The target is a TPM domain-containing protein from Bacteroidota.

Target sequence: MAIFSTSKKPLLSADEAQEVVGAIQYAEGITSGELRVYIESHCTYVNAADRAWEVFEQLKMHLTQQRNAVLIYMALKDRQIAIVGDEGIHHKVGKEQYWKKELRILQDFCKEDKIVEGLVTVIKDIGTDLGTHFPHSEKEDKNEIPDDIVFGH

Starting minibinder sequence: NKYVKKVQKKVKKAKKKFKKYKKKLSKESEKVVKEVEELIKFVEKALKEIKNDPNLSDKQKTAAARFYLYMFEQRLGAYIEMIEEIEKERKARQ

Structure prediction before any mutation:
């Protein structure tokens, strides 16, 4: 499962989670890069990007060989979101302005209470751009981040 | 490892630069300044642990240090942007 959550009660319905997972699987099929979504209720950091970077490290997303992992972070009740990309993809997609653009798209959907549509849109955008710079190959078919890192999540 | 030391030196230089910058800031930036100071402490500790870890190869130490430098630069840049906005709004009110 490419979605991680610390909430006891699901923040997305089973159908909603499946739509997001489907978008992630689609993106993973066209790129060797890694894309993950992490959702929780609250963010205790002043800047949601700080929490996102903490989660990025805890999920070991920095261990991809090409430094091309991307994390979409959400604290749903605090209405805090962040999108952070590793060094390898950051420089190729246009740096800070790229992430701000994708973040704004997701923010606009969330303001209309269309969270899943926003996630699917941004996941597909980022997946396409990852695929442009880091095309999928059979040698890199396995995830560089272990699927079993969700132990005890 | 020479690369870990290079990164430690860059972080130390940034720490000194921030201490000078901090003196120019109002009380309204205090919470963000604290976050920057905690970030610097976190990165300094992580780099020291990387440098001293006998179970990491030189290649692994270099890769880890490179990530912490990148992450440090991203987080620090975002915090500086926040501080500049806070200070700009303060000056506009005075």
């Amino acid at each position: 499962m490419a979605i991680f959550s610390t909430s006891k009660k699901p923040l997305l319905s089973a159908d909603e989670a499946q739509e997001v997972v489907g978008a992630i699987q689609y993106a993973e099929g066209i790129t060797s890069g890694e894309l993950r979504v992490y959702i929780e209720s609250h963010c205790t950091y002043v800047n949601a990007a700080d929490r996102a970077w903490e989660v990025f490290e805890q999920l070991k997303m920095h261990l991809t060989q090409q430094r091309n992992a991307v994390l979409i972070y959400m604290a749903l009740k605090d209405r805090q979101i962040a999108i952070v990309g590793d060094e390898g993809i950051h420089h190729k997609v246009g740096k800070e302005q790229y992430w701000k653009k994708e973040l704004r798209i997701l923010q606009d959907f969330c303001k209309e209470d269309k969270i899943v549509e926003g996630l699917v849109t941004v996941i597909k955008d980022i997946g396409t751009d990852l695929g442009t710079h880091f095309p999928h190959s059979e040698k890199e078919d396995k995830n560089e981040i272990p699927d079993d890192i969700v132990f005890g999540h | 490892n020479k690369y870990v030391k290079k990164v430690q030196k860059k972080v130390k230089k940034a720490k000194k630069k921030f201490k000078k910058y901090k003196k120019k800031l109002s009380k309204e930036s205090e919470k963000v300044v604290k976050e920057v100071e905690e970030l610097i402490k976190f990165v300094e500790k992580a780099l020291k642990e990387i440098k001293n870890d006998p179970n990491l190869s030189d290649k692994q130490k270099t890769a880890a240090a490179r990530f912490y430098l990148y992450m440090f630069e991203q987080r620090l840049g975002a915090y500086i942007e926040m501080i500049e906005e806070i200070e700009k709004e303060r000056k506009a009110r005075q």

All structures and effects on binding described here are computational predictions, not measurements.

The first mutant makes two replacements in the starting binder, Phe67→Tyr and Arg75→Asn, and is expected to be a far weaker binder. In the starting design, binder Phe67 rests against target Phe56, Glu57, His62 and Arg67, while binder Arg75 lies against target Trp53 and forms a salt bridge with target Asp50. The mutant cannot be placed reliably on the target. The added hydroxyl, the lost positive charge or both could be responsible. The starting design remains the incumbent, the best so far and the parent of the next mutant.

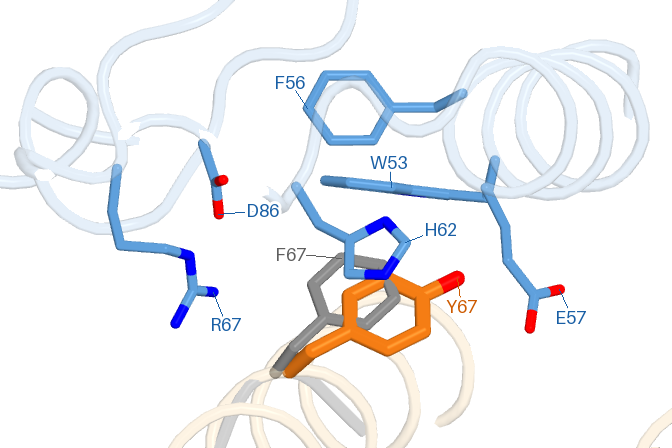
Binder Phe67→Tyr laid onto the incumbent's pose, with the old side chain gray, the new one orange and target residues, including Phe56, Glu57, His62 and Arg67, blue. Throughout, dashed lines are the polar contacts of just the one model drawn; the text goes by what most predictions agree on, which may be fewer bonds.

Phe67→Asp, made alone in the binder, is predicted to destabilize the complex severely. No dependable binding geometry emerges. Aspartate removes the broad ring that meets target Phe56 and His62 and would bring a negative charge near target Glu57, so lost packing and repulsion are both plausible causes.

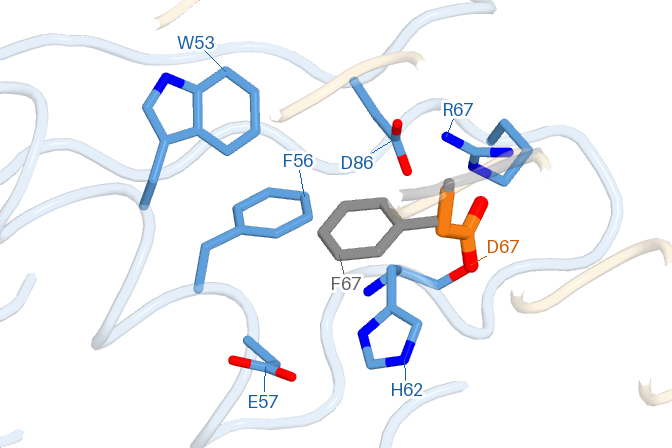
Binder Phe67→Asp laid onto the incumbent's pose, among target Trp53, Phe56, Glu57, His62, Arg67 and Asp86.

The binder replacement Met82→Arg is expected to leave affinity about the same. Methionine sits against target Val46 and Asn47, in a loop, whereas arginine finds no lasting partner. That packing therefore seems to contribute little, a reminder that a visible contact need not be an important one. The incumbent keeps Met82.

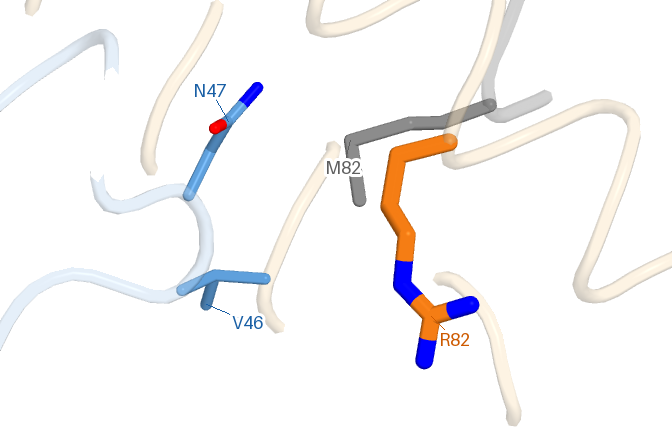
Binder Met82→Arg beside target Val46 and Asn47.

With Met71→Glu, the design is expected to be a much weaker binder. Met71, in the binder's third helix, lies against target Trp53, and the glutamate mutant has no trustworthy placement. A flexible, nonpolar methionine suits an indole ring, while a carboxylate there would probably give up water without gaining a compensating partner. The replacement is dropped.

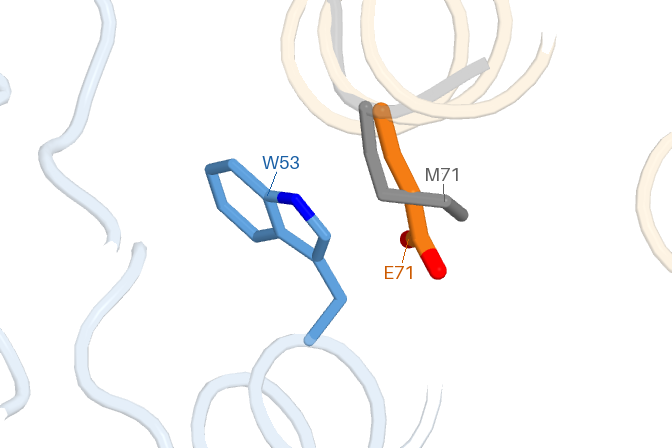
Binder Met71→Glu laid onto the incumbent's pose, next to target Trp53.

Phe42→His, in the binder's second helix, is expected to enhance affinity. Phenylalanine only grazes target Glu57, but histidine both packs against it and forms a hydrogen bond with it. The likely advantage is that histidine keeps a flat ring while offering an NH group to the carboxylate. Elsewhere, binder Val32 gains contact with target Val46, binder Glu35 meets target Tyr45, and binder Glu81 is no longer close to the like-charged target Glu96. This mutant becomes the incumbent, and His42 is carried forward.

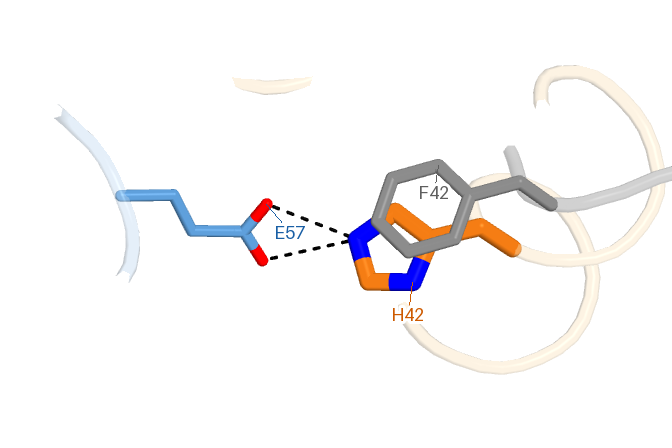
Binder Phe42→His with target Glu57.

A large reduction in affinity is predicted when binder Gln74→Phe is tried next. Both side chains lie against target Trp53, but in the mutant, binder Tyr70 loses its hydrogen bond to the backbone of target Gly85 and its contact with target His90. The rigid phenyl ring may fit less easily beside the tryptophan than glutamine does, although these contact changes do not establish why the penalty is so large. Gln74 stays.

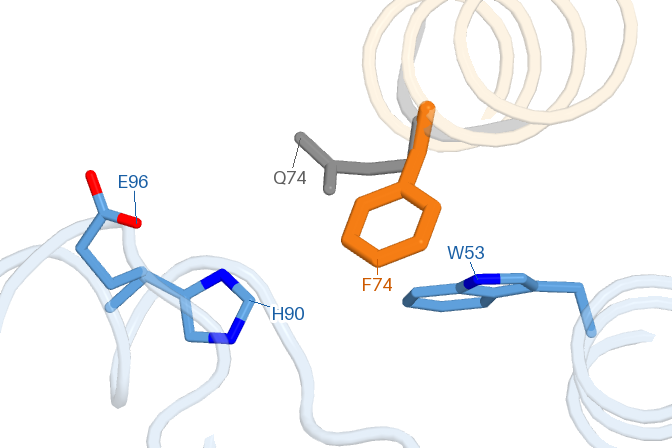
Binder Gln74→Phe with target Trp53, His90 and Glu96.

Together, the binder replacements Arg66→Gln and Phe67→Val are predicted to destabilize the complex greatly. In the incumbent, binder Arg66 forms a salt bridge with target Glu87, despite lying near the positive target Arg67, and binder Phe67 touches target Phe56, His62 and Arg67. Where the mutant would sit is uncertain. Glutamine lacks the charge and valine lacks the reach of the ring, but their effects cannot be separated here. Neither is kept.

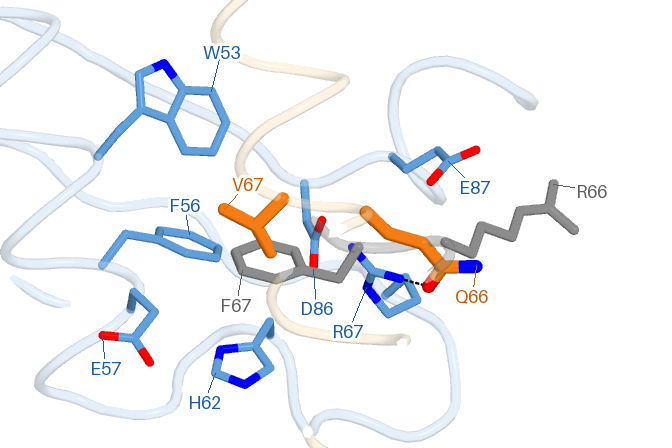
Binder Arg66→Gln and Phe67→Val among target residues including Phe56, His62, Arg67 and Glu87.

Tyr70→Met is expected to give a far weaker binder. The incumbent's Tyr70 fits against target Trp53, Asp86, Glu87 and His90 and forms a hydrogen bond with the backbone of target Gly85. With methionine, the prediction settles on no convincing arrangement. Hydrophobic character alone appears insufficient at a site where tyrosine supplies both a flat ring and a polar tip, and the incumbent stands.

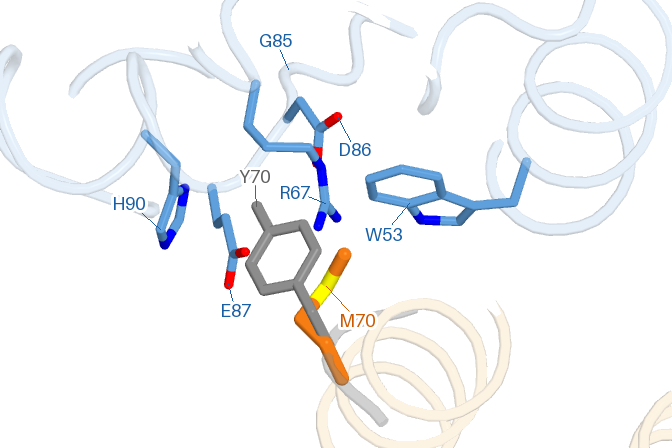
Binder Tyr70→Met with target Trp53, Arg67, Gly85, Asp86, Glu87 and His90.

The next mutant pairs Val32→Tyr with Met82→His in the binder, a combination expected to reduce affinity. Binder Val32 touches target Val46, but the tyrosine holds no steady contact. Binder Met82 meets target Val46 and Asn47, but the histidine merely brushes the latter. The hydrogen bond from binder Tyr70 to target Gly85 also disappears. Looser packing along the target loop may explain the result, though neither replacement can be blamed individually. Both are set aside.

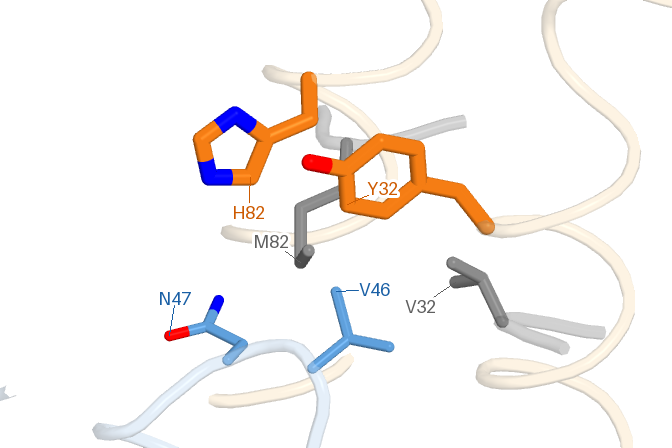
Binder Val32→Tyr and Met82→His beside target Val46 and Asn47.

Binder Tyr79→Phe is expected to reduce affinity sharply. Tyr79 rests against target Asp50 in the incumbent, and without its hydroxyl the design has no reliable position on the target. This tyrosine forms a hydrogen bond with target Asp50 in the starting design, though only packing is seen in the incumbent. A reasonable inference is that the carboxylate prefers a neighbor able to donate a hydrogen bond. Phenylalanine is not adopted.

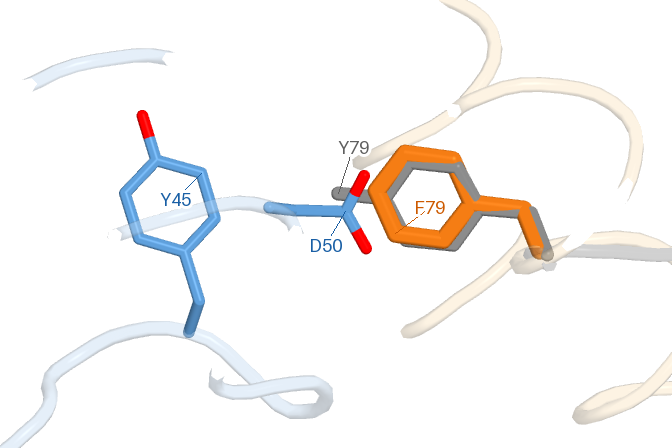
Binder Tyr79→Phe laid onto the incumbent's pose, near target Tyr45 and Asp50.

On its own, binder Arg66→Tyr is predicted to destabilize the complex markedly. The mutant's placement is too uncertain for new contacts to be read. Tyrosine would relieve any repulsion from target Arg67, but it cannot form the salt bridge to target Glu87. The result suggests that the attraction outweighs the repulsion, or that a ring fits poorly here. The binder retains its arginine.

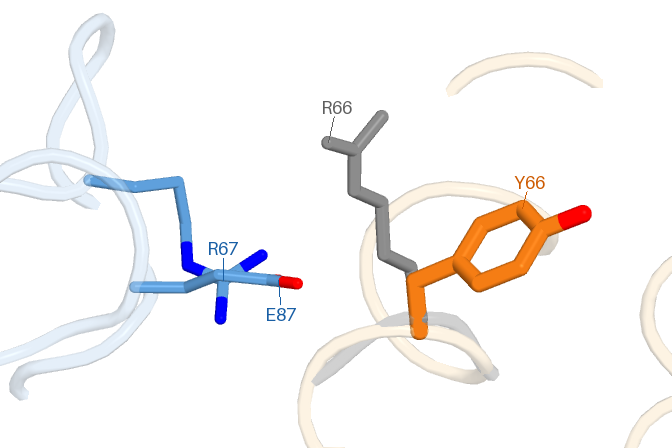
Binder Arg66→Tyr with target Arg67 and Glu87.

A mutant carrying both Arg66→Tyr and Tyr70→Asn is expected to be a much weaker binder. It yields no credible bound arrangement, having lost the charge that pairs with target Glu87 and the ring that lies against target Trp53 and His90. Since Arg66→Tyr is already very costly alone, this mutant says little about the asparagine itself. The incumbent is unchanged.

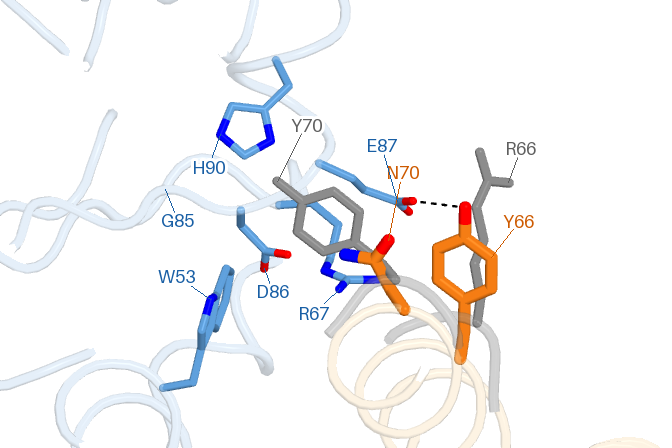
Binder Arg66→Tyr and Tyr70→Asn among target residues including Trp53, Gly85, Glu87 and His90.

For binder Tyr70→Arg, the prediction is a steep reduction in affinity. A positive side chain might seem suited to target Asp86 and Glu87, yet no well-defined complex results. As with methionine, the probable shortcoming is that a flexible chain cannot reproduce the way tyrosine fits against target Trp53 and His90 while reaching the backbone of target Gly85. Tyr70 remains.

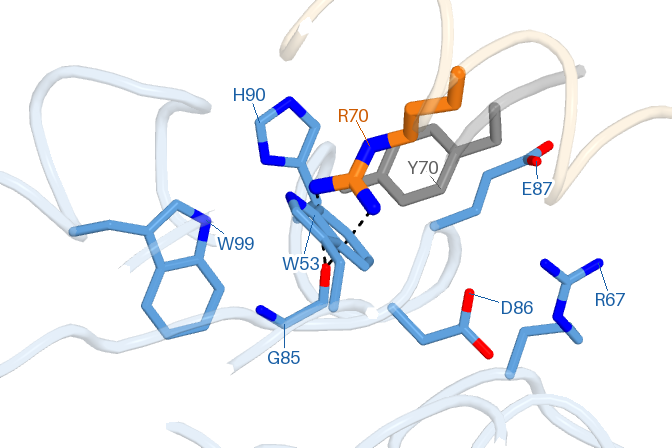
Binder Tyr70→Arg among target residues including Trp53, Asp86, Glu87, His90 and Trp99.

Val32→Trp in the binder is predicted to destabilize the complex. Tryptophan keeps the contact that valine makes with target Val46, but other contacts suffer. Binder Glu35 loses its packing against target Tyr45 and its hydrogen bond to the backbone of target Val46, and binder His42 no longer packs against target Glu57. The bulky ring may shift the second helix, a reading compatible with the earlier mutant containing Tyr32. Valine is kept.

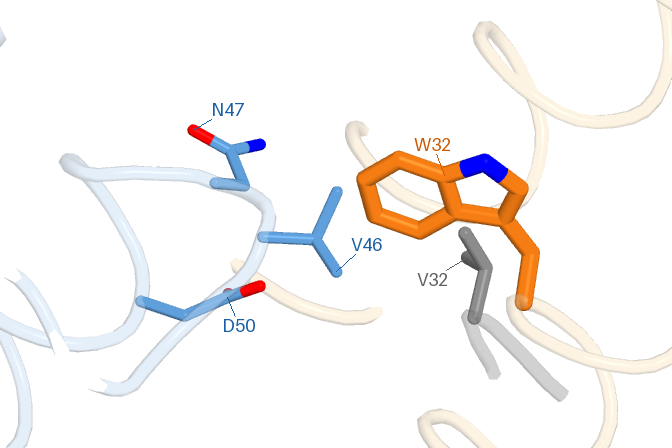
Binder Val32→Trp with target Val46, Asn47 and Asp50.

With Tyr79→Asn, the design is expected to be a far stronger binder. Where the incumbent's tyrosine simply leans on target Asp50, asparagine forms a hydrogen bond with it, and binder Met71 gains contact with target Glu57. Taken with the phenylalanine result, this suggests that the site favors a compact hydrogen bond donor over an aromatic ring. Binder Tyr70 loses its contacts with target Gly85 and His90, just as with Gln74→Phe, so those losses alone cannot decide an outcome. This mutant, carrying His42 and Asn79, becomes the incumbent.

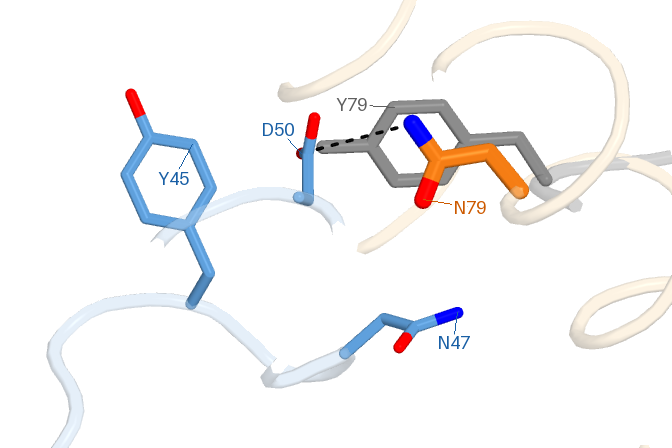
Binder Tyr79→Asn with target Tyr45, Asn47 and Asp50.

The binder replacements Glu35→Ala and Ala64→Leu are jointly predicted to stabilize the complex. Binder Glu35 touches target Tyr45 and bonds to the backbone of target Val46, but it also holds a negative charge near target Asp50, which the neutral alanine only skims. Binder Ala64 has no persistent partner, while leucine lightly reaches target His62 and Leu63. Binder Tyr70 regains its contacts with target Gly85 and His90, and binder Asn79 adds a hydrogen bond to target Asn47, although binder His42, Phe67 and Met71 stop packing against target Glu57. Relief of repulsion and added nonpolar contact may each help, but neither replacement is tested alone. Both are carried forward.

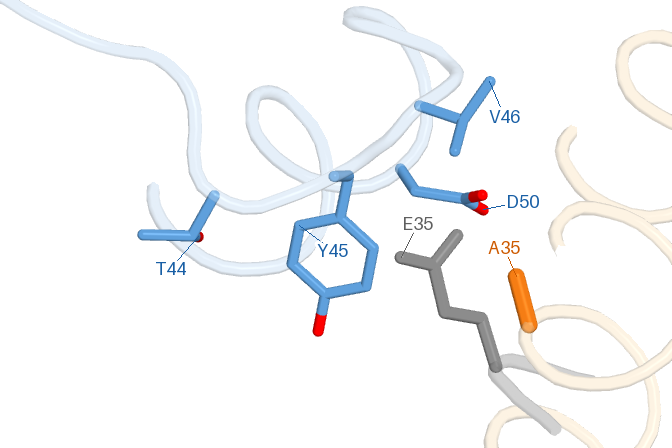
Binder Glu35→Ala with target Thr44, Tyr45, Val46 and Asp50.

The best design overall combines Glu35→Ala, Phe42→His, Ala64→Leu and Tyr79→Asn, and it is expected to be a far stronger binder than the starting design. Its interface is predicted with confidence.

Final binder sequence: NKYVKKVQKKVKKAKKKFKKYKKKLSKESEKVVKAVEELIKHVEKALKEIKNDPNLSDKQKTALARFYLYMFEQRLGANIEMIEEIEKERKARQ

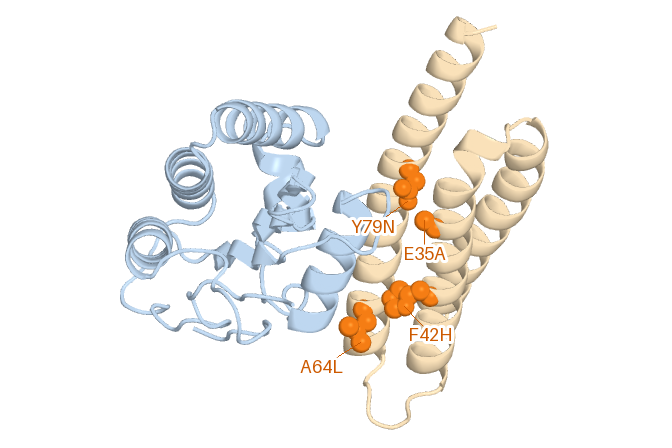
The whole final complex, with the target pale blue, the binder pale orange and the side chains that differ from the start shown as orange spheres.

Against this target, the predictions favor a binder whose third helix surrounds target Trp53, here with Phe67, Tyr70, Met71, Gln74 and Arg75. The preferred binder side chains are a phenyl ring at position 67, a tyrosine at 70 that can reach the backbone of target Gly85, a nonpolar chain at 71 and glutamine rather than phenylalanine at 74.

Around that core, the predictions favor positive charges and hydrogen bond donors facing the target's acidic residues. Binder Arg66 pairs with target Glu87, binder His42 and Tyr68 bond to target Glu57, and the compact binder Asn79 bonds to target Asp50 and Asn47. Binder Arg75 also pairs with target Asp50, though its contribution is never isolated. Binder Ala35 and Leu64 are favored as a pair, while position 82 tolerates arginine as well as methionine.

The binder features that the predictions advise against are acidic side chains at 67 or 71, flexible chains in place of Tyr70, tyrosine in place of Arg66, a purely nonpolar ring facing a target carboxylate from 42 or 79, and a bulky aromatic residue at 32.